# Mutating a nanobody against DsrE

The target is the sulfur reduction protein DsrE from Bacteroidota.

Target sequence: MKNLIVLVMALFVASSSSAQEQPIKVVFDVTSANADVHRSAARHLRLMSESYPDSEFEMVIYSSAYSMVDNNSSAAGETLRDIIQNENVSIVVCENTLKRNKKGKDDLIPGVTTVPDGIYEIVAKQQLGWGYIKEGK

Starting nanobody, numbered sequentially along the chain: EVQLVESGGGLVQPGRSLTLSCAASGFTISNEWMGWYRQAPGKQRELVAAIVAEWTRYADSVKGRFTISRDNAKNSIYLQMNSLRPEDTALYYCARKVHEYGEKSFVWGQGTQVTVSS

Here is the predicted structure of the unmutated complex.
Amino acid sequence: MKNLIVLVMALFVASSSSAQEQPIKVVFDVTSANADVHRSAARHLRLMSESYPDSEFEMVIYSSAYSMVDNNSSAAGETLRDIIQNENVSIVVCENTLKRNKKGKDDLIPGVTTVPDGIYEIVAKQQLGWGYIKEGK
Amino acid sequence: EVQLVESGGGLVQPGRSLTLSCAASGFTISNEWMGWYRQAPGKQRELVAAIVAEWTRYADSVKGRFTISRDNAKNSIYLQMNSLRPEDTALYYCARKVHEYGEKSFVWGQGTQVTVSS
């Protein structure tokens, strides 16, 4: 009786231990002009994308956050350039944010793409079942 | 129309080299995420190498043997494949990562077959 119970528990533990984590999809929301927020957000994106290579990660930059993705002045530029090469990472900037800053696609860190509307993008991702993380102060 | 056209595949013996080419049209590759993928029969398509601007990344299985490069004047990317092994046998695809209306998606070429066997 005692040995059978231990065997059954061991089988359940082994089965649970061999189960793989389900892939997740995460959208990160960045609105802050704060360089420390940019560095922290980029570090989180790196950690998550490298730890979970079968999962998908998108970072949406809008509102006051334009400088995060400026090719010349980004405080997080080294990290972003390294991780944007990863298949499971997307870094996108709102076109309205570009317009307000009088910038175009050629001013962006290479590989950064655009979306017409950052708010719409974040809502659309949540409607598709993506998890939401606000990167803040 | 956006197109990617691969060439340079073929049958080679193990230990030999091959260079794949991908000519892009309908867009300029210089600031784009571009990559090489491969798909062996019955397996999922997997990333082999990626390039954006001057930065490159490789799958562990090909690191040190394969080199991705870009020629902006020819609007093309290349994959130099050295020390080829039978497990490198696959259909090789050129890819561009695009982002439209919130979905990551890819523009794919038709593929070029690489077969490594004795």
């Amino acid at each position: 009786m005692k040995n059978l119970i231990v065997l059954v528990m061991a089988l359940f533990v082994a089965s649970s231990s061999s189960a793989q984590e389900q892939p997740i999809k995460v959208v990160f929301d960045v609105t802050s002009a704060n360089a420390d927020v940019h560095r922290s957000a980029a570090r989180h994106l790196r950690l998550m994308s490298e730890s979970y290579p079968d999962s998908e990660f998108e970072m949406v930059i809008y509102s006051s956050a334009y400088s995060m993705v400026d090719n010349n002045s980004s405080a997080a530029g080294e990290t972003l350039r390294d991780i944007i090469q990863n298949e499971n990472v997307s870094i996108v900037v709102c076109e309205n944010t570009l317009k307000r800053n009088k910038k175009g696609k050629d001013d962006l860190i290479p590989g950064v793409t655009t979306v017409p509307d950052g708010i719409y993008e974040i809502v659309a991702k949540q409607q598709l079942g993506w998890g939401y993380i606000k990167e803040g102060k | 129309e956006v197109q990617l056209v691969e060439s340079g595949g073929g049958l080679v013996q193990p230990g030999r080299s091959l260079t794949l080419s991908c000519a892009a049209s309908g867009f300029t590759i210089s600031n784009e995420w571009m990559g090489w993928y491969r798909q062996a029969p019955g397996k999922q398509r997997e990333l082999v190498a990626a390039i954006v601007a001057e930065w490159t990344r490789y799958a562990d299985s090909v690191k040190g043997r394969f080199t991705i490069s870009r020629d902006n004047a020819k609007n093309s990317i290349y994959l130099q494949m050295n020390s080829l092994r039978p497990e490198d046998t696959a259909l090789y695809y050129c890819a561009r990562k695009v982002h439209e209306y919130g979905e990551k998606s890819f523009v794919w070429g038709q593929g070029t077959q690489v077969t490594v066997s004795s």

All structures and mutation effects here come from computational prediction, not measurement.

## Lys97Ser

What happens when the binder's Lys97, in CDR3, becomes serine?

Result: The mutant comes out far behind in the prediction. Lys97 hydrogen-bonds to the target backbone at Asn86, Glu87 and Val89, which serine is probably too short to reach. No reliable binding arrangement emerges, and the starting design remains the parent.

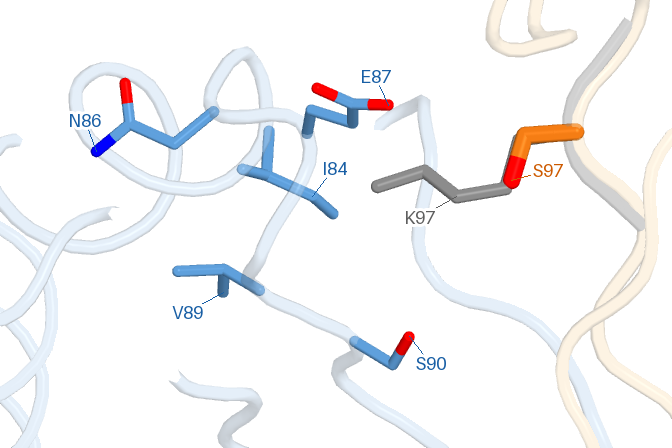
Lys97Ser overlaid on the parent's pose near target Asn86, Glu87 and Val89, with the old side chain gray, the new one orange and target residues blue. These views use one predicted model apiece and draw its polar contacts as dashes; the text counts only contacts that most of the models share.

## Arg57Tyr

Can tyrosine replace the binder's Arg57 in CDR2?

Result: The mutation is predicted to be very harmful and is dropped. Arg57 forms a salt bridge with target Asp82, hydrogen-bonds to its backbone and to Asn86, and rests against Gln85. The mutant cannot be placed with confidence, perhaps because neutral tyrosine cannot reproduce this polar network.

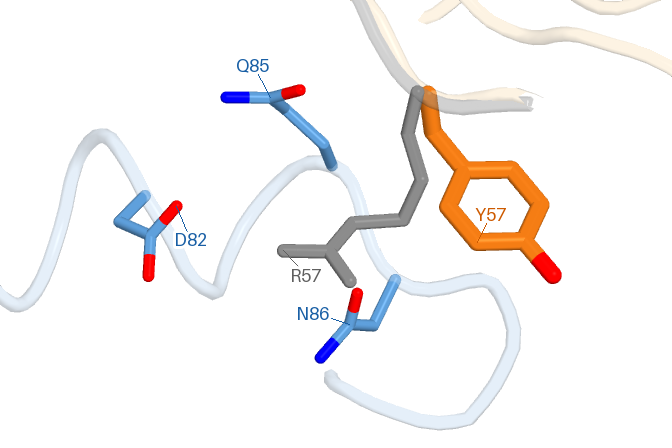
Arg57Tyr overlaid on the parent's pose beside target Asp82, Gln85 and Asn86.

## Trp55Asn

How does the binder fare with asparagine replacing Trp55 in CDR2?

Result: The modelled interface improves, and this mutant becomes the parent. Tryptophan lies against target Arg81 and Gln85, while asparagine touches only Gln85. A polar residue may suit this charged patch better than a large ring, despite making less contact.

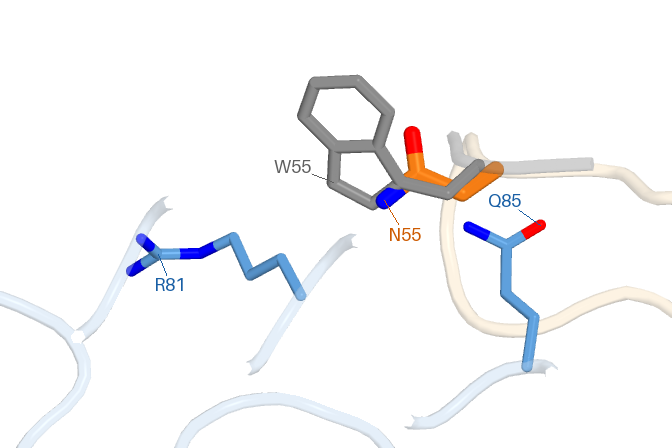
Trp55Asn with target Arg81 and Gln85.

## Tyr101Asp

What does aspartate do in place of the binder's Tyr101 in CDR3?

Result: It is predicted to be harmless but no advance, so the parent stays. Neither residue holds a steady target contact in this background. Elsewhere, binder Lys104 gains a salt bridge to target Glu56, while binder Thr56 loses a backbone hydrogen bond to target Gln85.

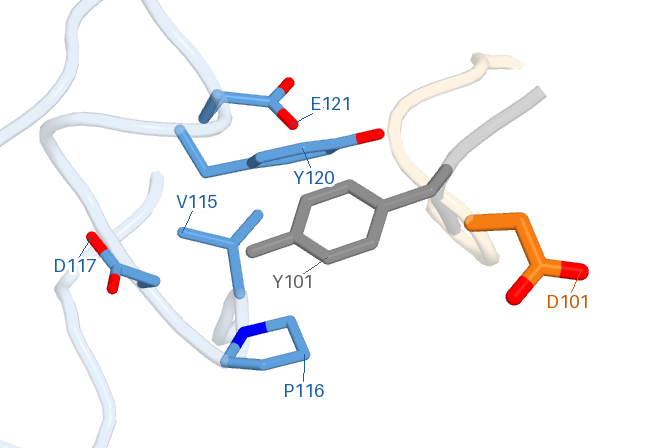
Tyr101Asp near target Pro116, Asp117 and Glu121.

## Ala53Met

What follows from lengthening the binder's Ala53, in CDR2, to methionine?

Result: The modelled interface deteriorates sharply, and alanine is kept. Both residues touch target Pro110, so the contacts do not explain the drop. There may be comfortable room only for a small side chain.

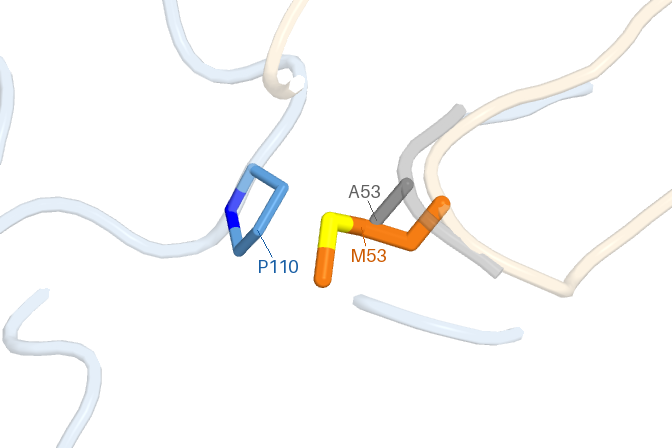
Ala53Met beside target Pro110.

## Val52Ala

What if the neighbouring binder residue, Val52, is shortened to alanine?

Result: This mutant falls behind in the prediction and is set aside. Valine touches target Gln85 and Pro110, whereas alanine reaches only Pro110, and binder Trp33 also loses its packing against Gln85. Valine's extra methyl groups probably help fill this space.

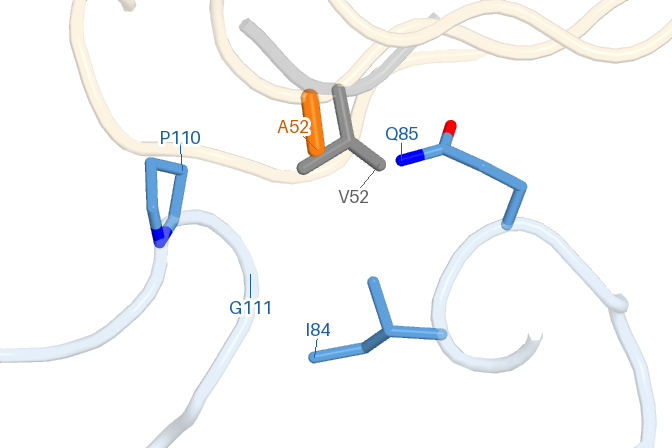
Val52Ala among target Ile84, Gln85 and Pro110.

## Ser30Lys, Asn55Arg and Val98Ile

How does the binder respond to Ser30Lys in CDR1, Asn55Arg in CDR2 and Val98Ile in CDR3 together?

Result: The mutant comes out ahead in the prediction, and all three mutations pass into the new parent. Position 55 trades contact with target Gln85 for packing against Arg81 and a salt bridge to the acidic Asp82. Positions 30 and 98 have no steady target contact before or after, while binder Val52 gains contact with target Ile84. The salt bridge may contribute, but no mutation can be credited alone.

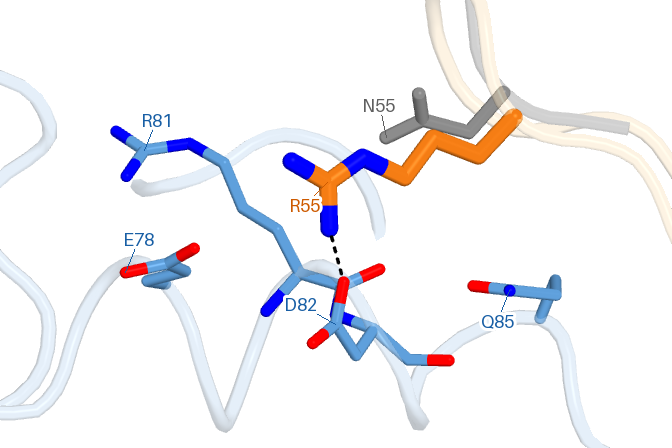
Asn55Arg with target Arg81, Asp82 and Gln85.

## Arg55Phe, Thr56Val and Glu103Lys

What comes of combining Arg55Phe and Thr56Val in the binder's CDR2 with Glu103Lys in CDR3?

Result: The combination is predicted to be very harmful, so the parent stands. Phenylalanine still meets target Arg81 but cannot pair with Asp82. Before and after, position 56 only grazes target Gln85, and position 103 stays at the fringe near target Lys125. Binder His99 and Tyr101 also lose packing against target Glu121, so the cause may be shared.

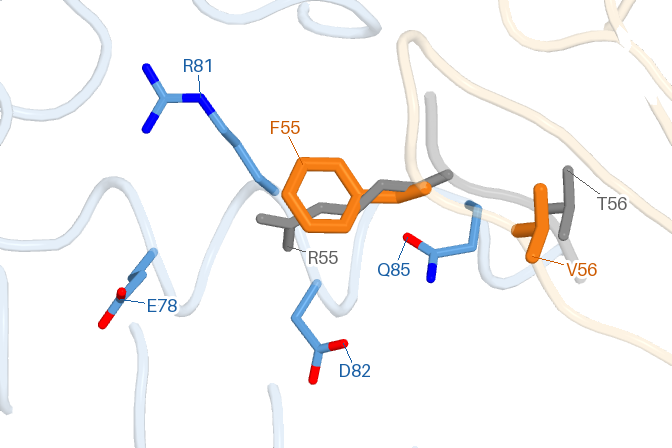
Arg55Phe and Thr56Val near target Arg81, Asp82 and Gln85.

## Arg55Trp, Tyr101Gly and Lys104Leu

How does Arg55Trp fare alongside the binder's CDR3 mutations Tyr101Gly and Lys104Leu?

Result: The modelled interface deteriorates, and none is kept. Trp55 touches target Arg81 and Gln85 but lacks the Asp82 salt bridge. In this parent, Tyr101 lies against target Val115, Pro116, Tyr120 and Glu121 and hydrogen-bonds to the Asp117 backbone, all of which glycine gives up. Leu104 touches target Glu56 and Asn88, replacing lysine's salt bridge to Glu56 and hydrogen bond to the Glu87 backbone. Any of these losses could matter.

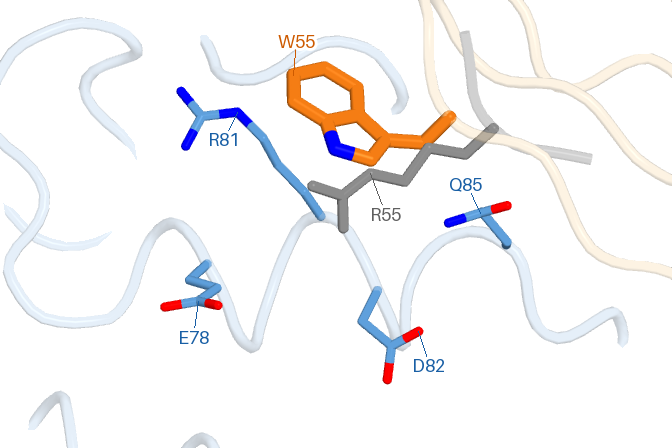
Arg55Trp beside target Arg81, Asp82 and Gln85.

## Arg55Glu

What does reversing the charge at binder position 55 do?

Result: Glutamate comes out behind in the prediction, and arginine stays. Glu55 touches target Gln85 instead of Arg81 and Asp82. Repulsion from Asp82 is a plausible reason.

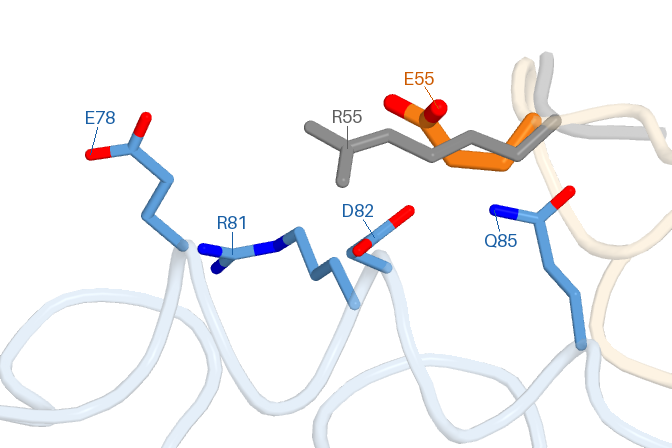
Arg55Glu with target Glu78, Arg81, Asp82 and Gln85.

## Asn31Ser, Val52Leu and Lys97Leu

What happens with Asn31Ser, Val52Leu and Lys97Leu, one in each of the binder's CDRs?

Result: The modelled interface deteriorates greatly, leaving the parent in place. Ser31 loses asparagine's contacts with target Pro110 and Gly111. Leu52 keeps target Pro110 but loses Ile84 and Gln85, and nonpolar Leu97 cannot make lysine's hydrogen bond to the target's Val89 backbone. The binder also shifts position. The outcome echoes Lys97Ser, although these three effects cannot be separated.

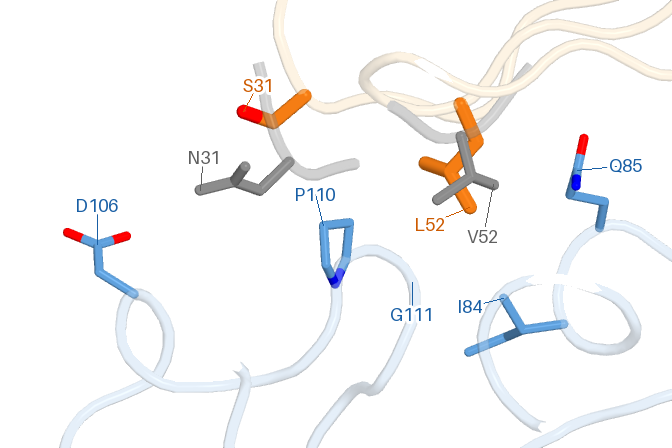
Val52Leu and Asn31Ser near target Ile84, Gln85, Pro110 and Gly111.

## Arg55Ile

How does isoleucine compare with arginine at binder position 55?

Result: It lands far behind in the prediction and is rejected. Ile55 contacts target Arg81 and Gln85 without a salt bridge to Asp82, and binder Leu47, Val52 and Arg57 each lose some packing. A branched, hydrophobic side chain may fit this loop and its polar surroundings poorly.

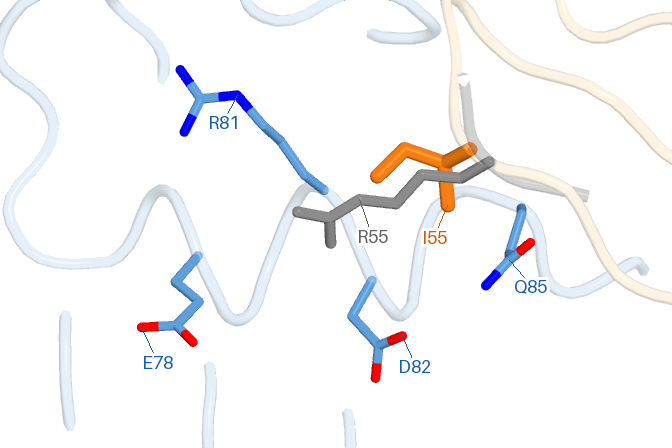
Arg55Ile beside target Arg81, Asp82 and Gln85.

## Arg55Gly

What if the binder's Arg55 becomes glycine?

Result: The mutant is about level in the prediction, and the parent is retained. Glycine only brushes target Gln85, while binder Arg57 gains a hydrogen bond to the target's Asp82 backbone. The salt bridge from position 55 thus appears dispensable, perhaps because a more flexible loop compensates.

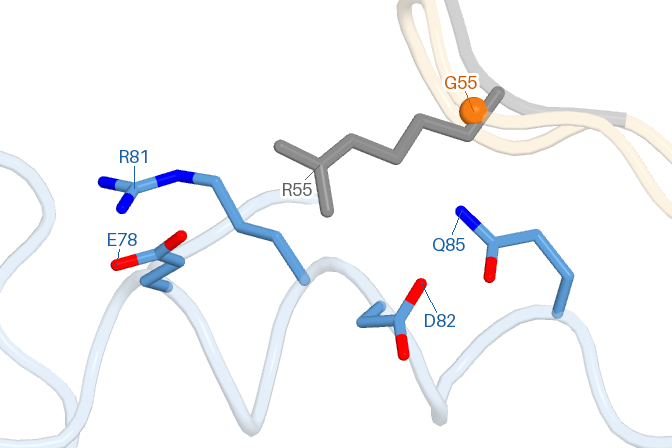
Arg55Gly near target Arg81, Asp82 and Gln85.

## Trp33Asn, His99Leu and Tyr101Lys

What is the effect of Trp33Asn in the binder's CDR1 with His99Leu and Tyr101Lys in CDR3?

Result: Together they are predicted to be very harmful and are discarded. In the parent, Trp33 packs against target Gln85 and hydrogen-bonds to its backbone. His99 touches target Val92, Thr113 and Val115 and hydrogen-bonds to Glu121, beside the patch covered by binder Tyr101. The mutant has no dependable placement, possibly because so much ring packing disappears at once.

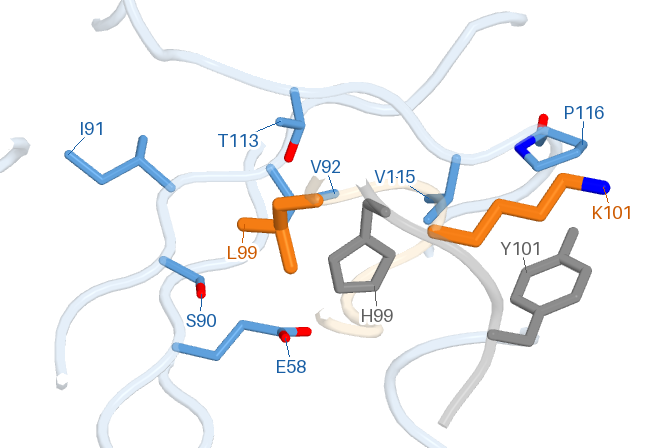
His99Leu and Tyr101Lys overlaid on the parent's pose near target Val92, Thr113, Val115 and Pro116.

## Asn31His

Does histidine suit the place of the binder's Asn31 in CDR1?

Result: The modelled interface deteriorates, so asparagine remains. Histidine keeps the backbone hydrogen bond with target Gly111 but leaves Pro110 to touch and hydrogen-bond with Asp106. The new contacts apparently do not repay the lost packing.

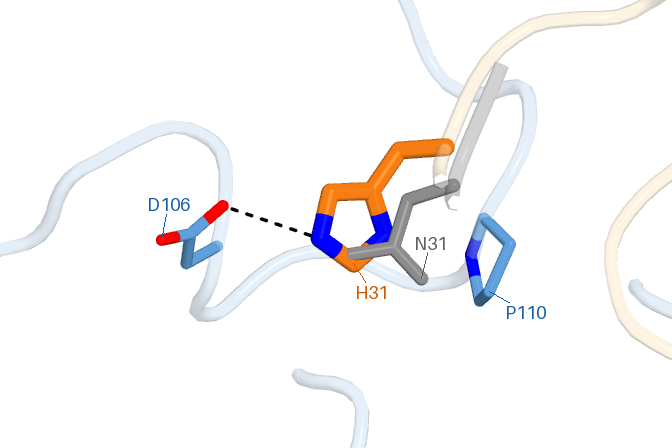
Asn31His with target Asp106 and Pro110.

## Gly102Trp

What happens when the binder's Gly102, in CDR3, becomes tryptophan?

Result: The mutation is predicted to be neutral and is not carried forward. Glycine's backbone hydrogen bonds to target Glu121 and Lys125 give way to ring packing against Ala124 and Leu128. Hydrophobic contact seems to offset the lost bonds.

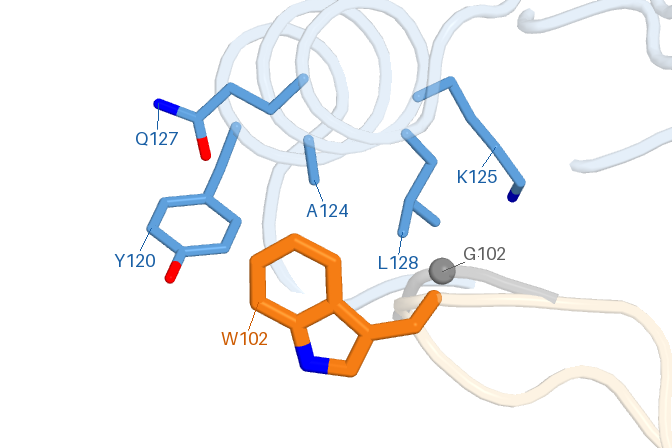
Gly102Trp beside target Ala124, Lys125 and Leu128.

## Asn31Phe

How does phenylalanine fare in place of the binder's Asn31?

Result: The mutant trails the parent in the prediction and is dropped. Like histidine, phenylalanine keeps the backbone bond with target Gly111 but exchanges Pro110 for Asp106. In both mutants binder Val52 loses target Ile84, suggesting that a ring here disturbs the wider fit.

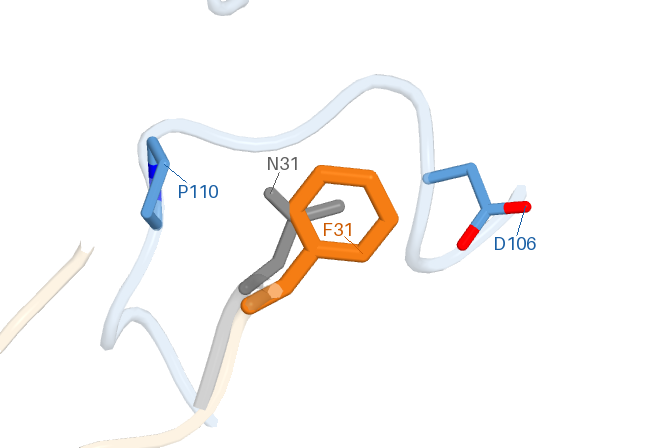
Asn31Phe with target Asp106 and Pro110.

## The final design: Ser30Lys, Trp55Arg and Val98Ile

The best design carries these three mutations. It comes out far ahead of the start in the prediction, with moderate confidence in its modelled interface.

Final sequence: EVQLVESGGGLVQPGRSLTLSCAASGFTIKNEWMGWYRQAPGKQRELVAAIVAERTRYADSVKGRFTISRDNAKNSIYLQMNSLRPEDTALYYCARKIHEYGEKSFVWGQGTQVTVSS

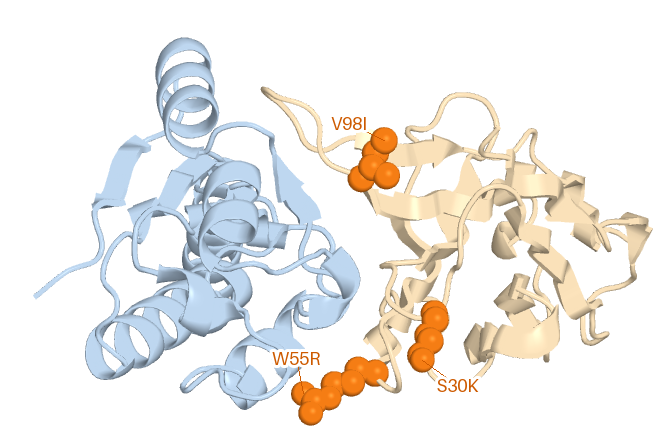
The final complex, with the target pale blue, the binder pale orange and side chains that differ from the start as orange spheres.

## What DsrE wants from a binder

The predictions favor a binder that grips the target from Gln85 to Val89. Long, basic side chains at binder positions 57 and 97 have strong support, since Arg57Tyr and Lys97Ser are each very costly alone. Binder Trp33, Tyr37, Leu47 and Lys104 also meet this stretch, and the His99 and Tyr101 rings cover target Val115 and Glu121. Their individual importance is less certain, and Tyr101 is replaceable in an earlier parent.

Around target Pro110, the predictions favor compact binder residues: Asn31, Val52 and Ala53. At position 55, facing target Arg81 and Asp82, they favor arginine or glycine, while position 102 accepts glycine or tryptophan. They argue against rings at 31, trimming 52 to alanine, a long side chain at 53, and acidic or bulky hydrophobic residues at 55.